# Designing a minibinder against mitomycin resistance protein McrB

Target, McrB from Pseudomonadota: MMPEDSPQQGETGQQRAAGKPAAPDGHGGLASLRNIGKAALADFAVLEIQTIGQLAGQDADHLYLTLCQKTRQRHDPCVHDVFAAAIHQARTGEARNWWCFTPQRKARQQDGSFPVYSPGL

Starting binder: SSSDIDVDGLIDWAKERGEEAKPLLELAEKYKAGEITPEEYEKLQKIIEALENMLFEEALALAAE

Co-folded model of the target and the binder:
Amino acid sequence: MMPEDSPQQGETGQQRAAGKPAAPDGHGGLASLRNIGKAALADFAVLEIQTIGQLAGQDADHLYLTLCQKTRQRHDPCVHDVFAAAIHQARTGEARNWWCFTPQRKARQQDGSFPVYSPGL
Amino acid sequence: SSSDIDVDGLIDWAKERGEEAKPLLELAEKYKAGEITPEEYEKLQKIIEALENMLFEEALALAAE
């Protein structure tokens, strides 16, 4: 069954309808994104990304490579998939499990277009 | 409202991850087929939670238990 239409009726201006990240989380709404928990928030802090608006302007390759460089370690490539899903949600509003982005990343690993972290570069 | 787990995507991910994810693959396939027990479902939920928190190795270890 297709998800029932869950577009909120805006006729009465619902207050507090969406569990807004108005709670004092200090993450600029990032914690409300799918797949984004404590570990991802820590990564965003390292990357100096503080808001959904900033995230929407990012590139997943750049984020992944920068994270590896700043932490001086090669992260699991699935971290790239998490970033891709988060950027997608920031740009379009569509929340997807991050593993939906794995096939595209694997194809890029196979054709050599996926960023490679190399110490000293 | 994150009740819509993309199970087909999870199966694909587990296949691409390889042998280390074989227990997860089997569990996800049981779930898709409607053959999962309540105990297995609780295990799958813990694995999904770990994956959604980027605890990839922990998730795979949970699946192998």

All structures and binding outcomes here are predictions from modelling, not measurements.

## Candidate 1: M54F

Problem: Would you expect M54F to destabilise the binder–target complex?

Solution: Yes, it is predicted to be greatly destabilised. The binder's loop residue M54 rests against a nonpolar target patch formed by A39, A40, V79 and V82. With phenylalanine, no reliable binding arrangement emerges, perhaps because a rigid ring cannot fit where flexible methionine does.

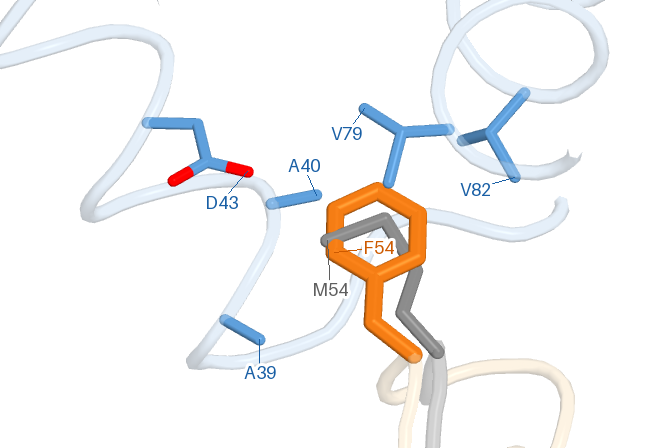
M54F near target A39, A40, V79 and V82, with the old side chain gray, the new one orange and target residues blue. These views use one predicted model apiece and draw its polar contacts as dashes; only those that persist from model to model count as bonds in the text.

## Candidate 2: W13F+M54F

Problem: After W13F+M54F, does the binder bind more or less avidly?

Solution: Far less avidly, the model suggests. In the binder's first helix, W13 touches target C78, W98, W99 and T102. The double mutant cannot be placed with confidence, but neither can M54F alone, so the effect of the smaller ring at 13 is unknown.

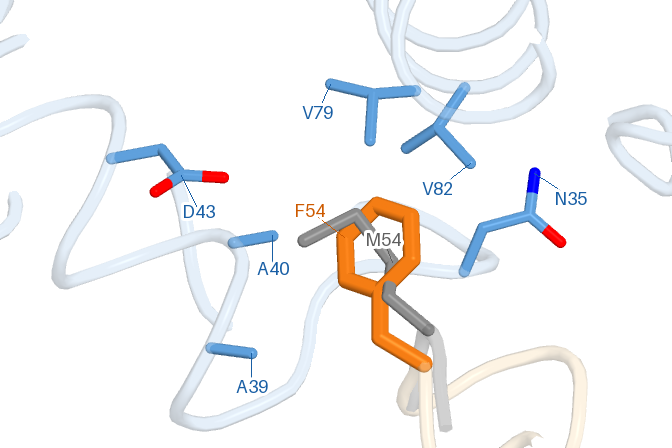
M54F beside target N35, A39, A40, D43, V79 and V82.

## Candidate 3: L51H

Problem: Is L51H a downgrade from the best design so far?

Solution: Yes, a large predicted downgrade. L51, in the binder's third helix, lies against target W98 and W99 and forms a backbone hydrogen bond with W98. Histidine leaves the docking uncertain; its polar ring probably suits these tryptophans less well than a hydrocarbon side chain.

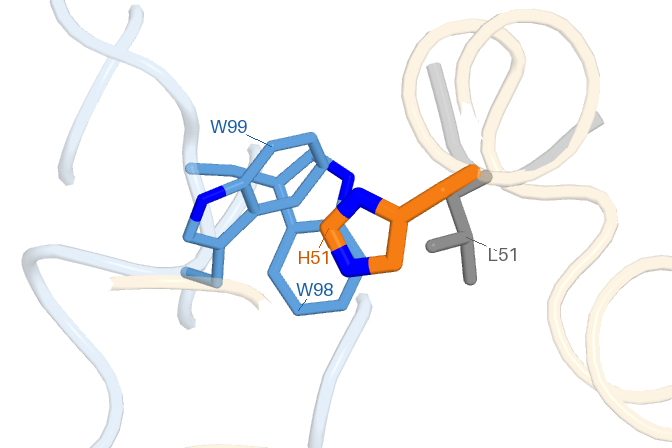
L51H near target W98 and W99, with the variant overlaid on the earlier design's pose.

## Candidate 4: D12S

Problem: Good or bad for binding: D12S?

Solution: Bad, by the prediction. D12, in the binder's first helix, has no stable target contact. Serine gains side-chain and backbone hydrogen bonds with target K106, while binder W13 loses touch with target W99. That nonpolar loss may outweigh the new bonds here.

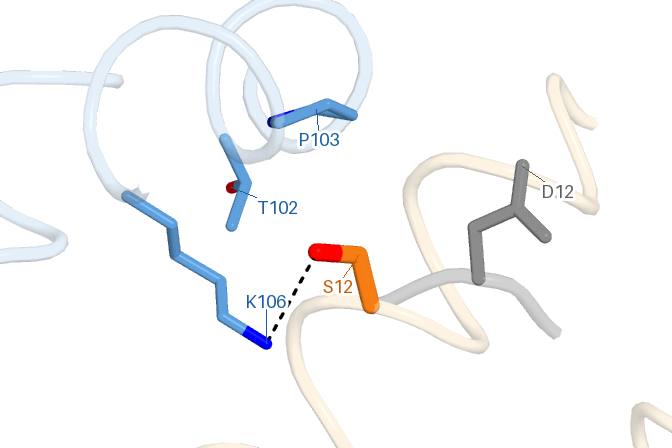
D12S beside target T102, P103 and K106.

## Candidate 5: E52S+M54G

Problem: True or false: E52S+M54G would boost affinity.

Solution: False; predicted affinity falls sharply, and no dependable complex emerges. Serine shortens binder E52, which leans on target W99, and glycine removes the side chain covering the target's alanine and valine patch. Either could be responsible.

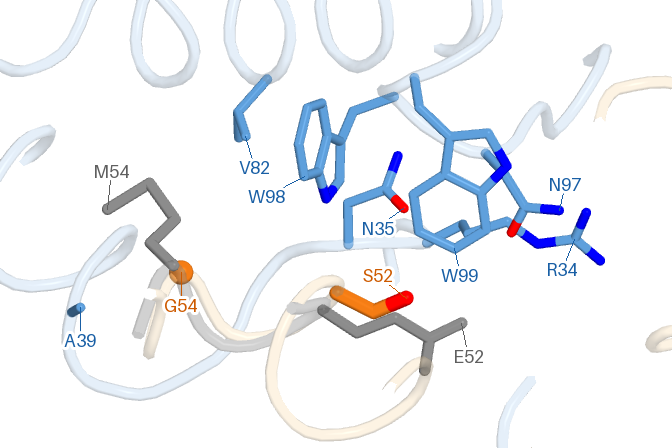
E52S+M54G with target R34, N35, A39, V82, N97, W98 and W99.

## Candidate 6: E52R

Problem: Would you expect E52R to destabilise the complex?

Solution: No, predicted stability stays about the same. Arginine keeps the contact with target W99 and hydrogen-bonds to N97, but brings positive charge near R34. Binder D4 and I5 gain backbone bonds to the target, while W13 loses target W99. These shifts may cancel, and the starting binder remains the best design so far.

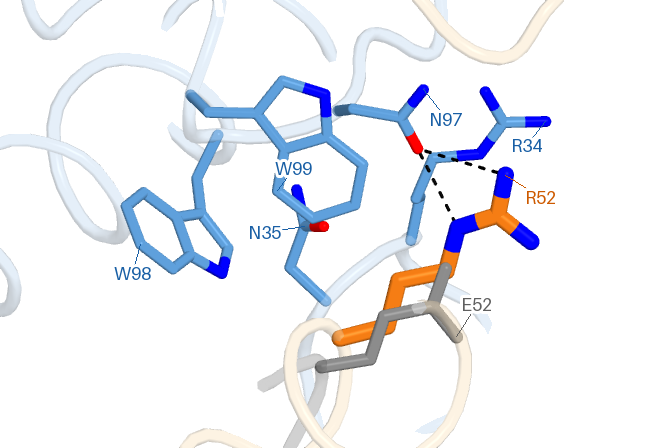
E52R beside target R34, N35, N97, W98 and W99.

## Candidate 7: M54I

Problem: After M54I, does the binder bind more or less avidly?

Solution: Much less avidly, according to the model, which finds no convincing placement. Isoleucine is nonpolar like methionine, but shorter and branched beside the backbone. The target patch around A39 and V82 therefore seems sensitive to shape.

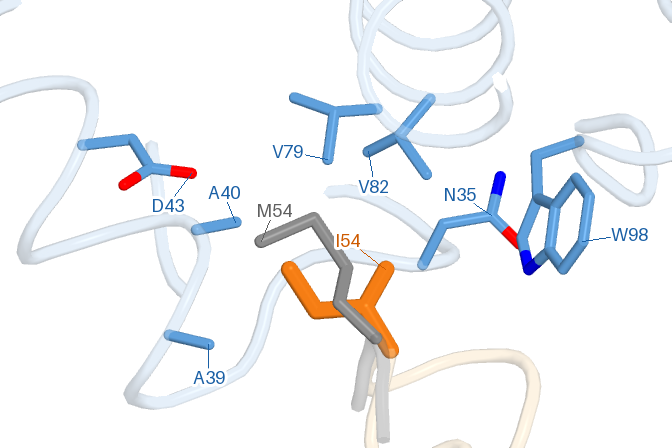
M54I among target N35, A39, A40, D43, V79, V82 and W98.

## Candidate 8: E52N+M54L

Problem: Should E52N+M54L be considered a downgrade?

Solution: Yes, a predicted downgrade. Binder L54 retains target A39, A40 and V82 but misses V79. Binder N52 trades target W99 for contact with N35 and a hydrogen bond to W98. Binder L51 also loses its backbone bond to target W98 and its contact with W99. A looser hold on the tryptophans may explain the decline, though neither mutation is isolated.

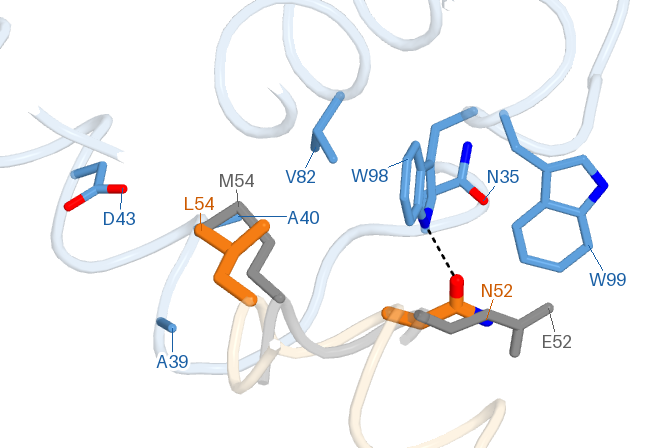
E52N+M54L with target N35, A39, A40, D43, V82, W98 and W99.

## Candidate 9: D12S+N53K

Problem: Good or bad for binding: D12S+N53K?

Solution: Good, with a large predicted gain. Binder S12 hydrogen-bonds to target K106 and now also rests on P103. Position 53, in the third helix, only grazes the target, shifting from G37, K38 and A39 toward N35, I36 and G37. Binder D6 gains a salt bridge with target R96, and E52 a backbone bond with W98, although W13 and F56 shed some contacts.

Since D12S alone is unfavorable, N53K makes the difference in this pairing, perhaps by adjusting how the binder sits. Both mutations carry forward in the new best design so far.

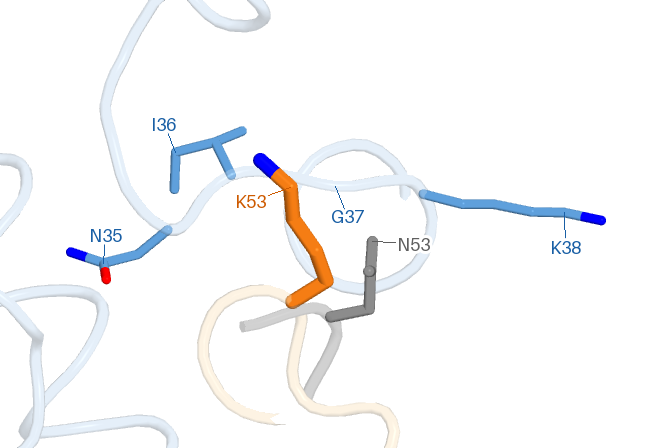
N53K beside target N35, I36, G37 and K38.

## Candidate 10: L10I

Problem: True or false: L10I would boost affinity.

Solution: False; predicted affinity drops steeply. L10, in the binder's first helix, nestles against target W99, and the isoleucine variant has no trustworthy docking. Moving the branch nearer the backbone may spoil that fit or strain the helix.

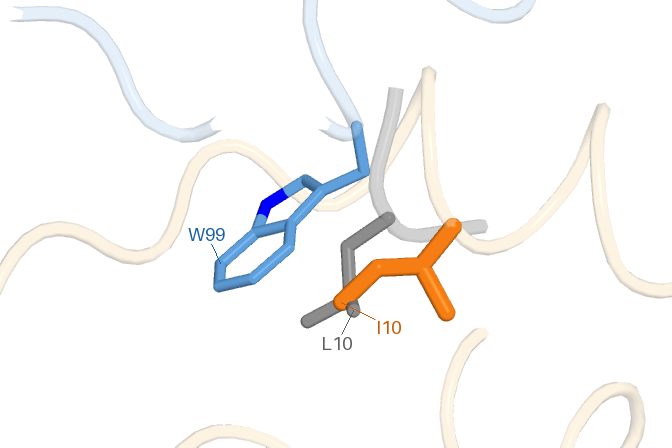
L10I beside target W99.

## Candidate 11: M54F

Problem: Would you expect M54F to destabilise the complex with S12 and K53 present?

Solution: Yes, the model again indicates strong destabilisation. Binder F54 keeps target V82 but exchanges A39 and A40 for W98. Binder L51 stops leaning on target W98, and binder E52 loses its hydrogen bonds with N97 and W98. The ring appears to displace its neighbors.

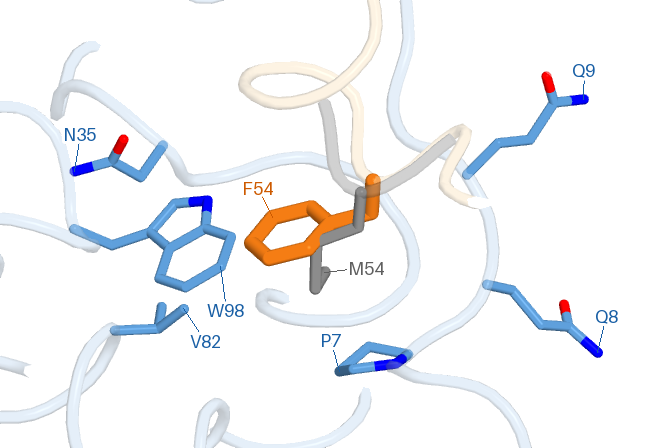
M54F with target P7, Q8, Q9, N35, V82 and W98, with the old binder overlaid on the new pose.

## Candidate 12: D4S+L51V

Problem: After D4S+L51V, does the binder bind more or less avidly?

Solution: Less avidly, as modelled. Binder loop position 4 only brushes target R34 and N97 either way. The shorter V51 keeps target W99 and the backbone bond to W98, but no longer lies against W98. Binder D6 loses its salt bridge with target R96, and S12 loosens its hold. New contacts from binder D6 and E16 apparently fail to compensate, and the two mutations' effects cannot be separated.

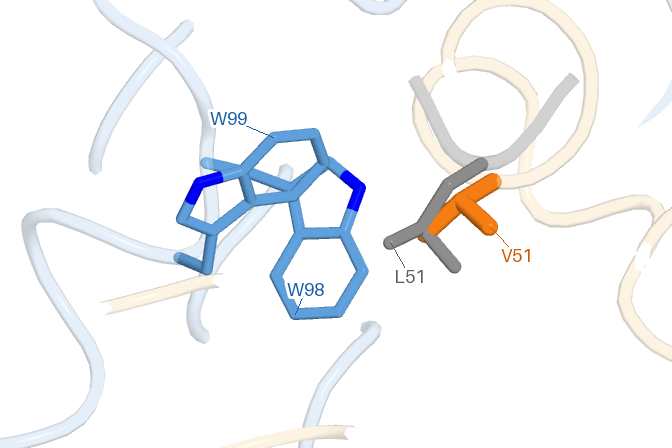
L51V beside target W98 and W99.

## Candidate 13: K53E+M54F

Problem: Is K53E+M54F a downgrade from the best design so far?

Solution: Yes, a large predicted downgrade, with no well-defined complex. K53E reverses a binder charge near the target's N35–G37 loop. M54F is already very unfavorable alone, so this says little about that charge.

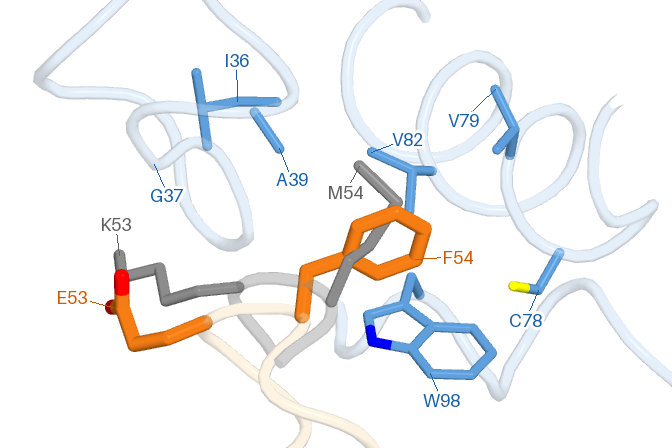
K53E+M54F with target I36, G37, A39, C78, V79, V82 and W98.

## Candidate 14: L10V+S12N

Problem: Good or bad for binding: L10V+S12N?

Solution: Very bad, the prediction says. Binder V10 still touches target W99, but N12 gives up serine's contacts with P103 and K106. Binder D6 loses target R96 and C100, and W13 loses T102, though E16 gains a salt bridge with K106. Either mutation could unseat the first helix.

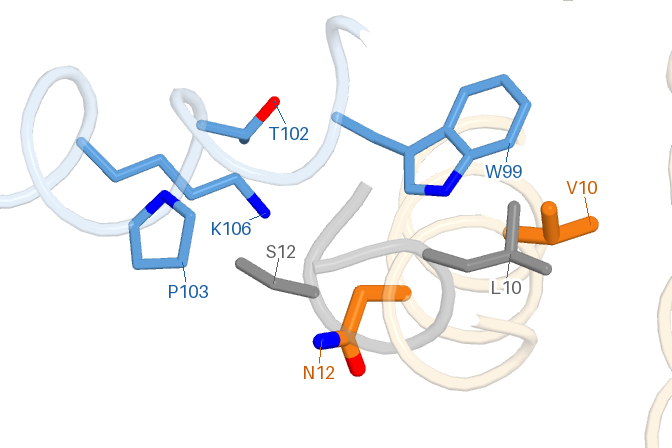
L10V+S12N with target W99, T102, P103 and K106.

## Candidate 15: K15E

Problem: True or false: K15E would boost affinity.

Solution: True, predicted affinity goes up. K15, in the binder's first helix, has no lasting target contact. Glutamate only skims target K106, and binder W13 loses target T102, so direct contacts explain little. Replacing positive charge with negative near the target's lysine plausibly helps. K15E joins the best design so far.

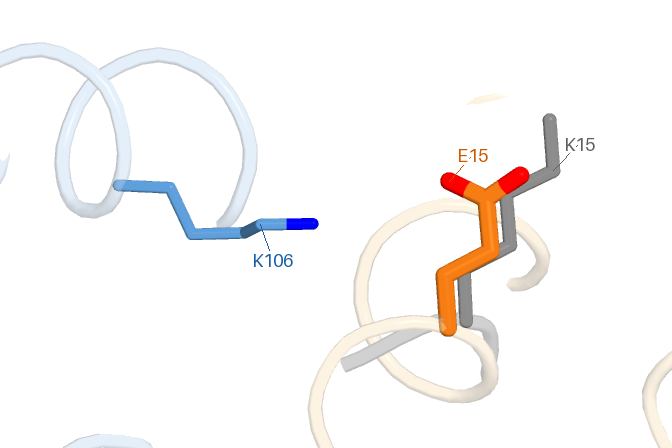
K15E beside target K106.

## Candidate 16: S12D

Problem: Would you expect S12D to destabilise the complex?

Solution: Yes, considerably, in the model. Binder D12 touches target K106 and forms a salt bridge with it, but loses serine's contact with P103 and its backbone bond to K106. With K53 and E15 present, serine's close fit seems to matter more than charge pairing.

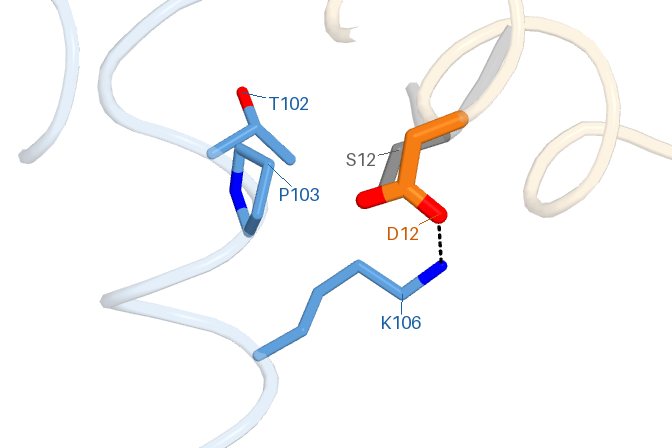
S12D beside target T102, P103 and K106.

## The resulting design

The best design overall is candidate 15, carrying D12S+K15E+N53K. It is predicted to bind far better than the starting binder, with a confidently modelled interface.

Final binder: SSSDIDVDGLISWAEERGEEAKPLLELAEKYKAGEITPEEYEKLQKIIEALEKMLFEEALALAAE

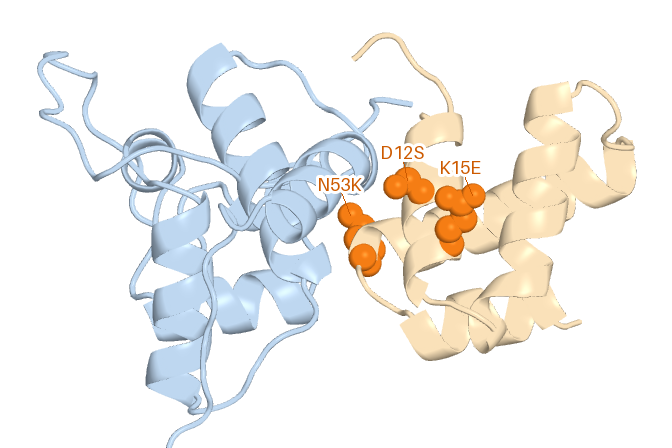
The whole final complex, with the target pale blue, the binder pale orange and side chains that differ from the start as orange spheres.

## What this target wants from a binder

The predictions favor nonpolar cover for target W98 and W99, supplied by binder L10, W13, I48, L51 and F56, with leucine preferred at 10 and 51. They also favor slender, flexible methionine at binder position 54, against target A39, A40, V79 and V82.

Around this core, binder D6, E16, R17 and E52 form modelled salt bridges with target R96, R105, D76 and R34, respectively, although position 52 tolerates arginine in the starting binder. Near target P103 and K106, the predictions favor glutamate at 15 and a small serine at 12, the latter when accompanied by lysine at 53.

They disfavor phenylalanine or isoleucine at 54, histidine at 51, isoleucine at 10, and trading the close fit of S12 for a salt bridge.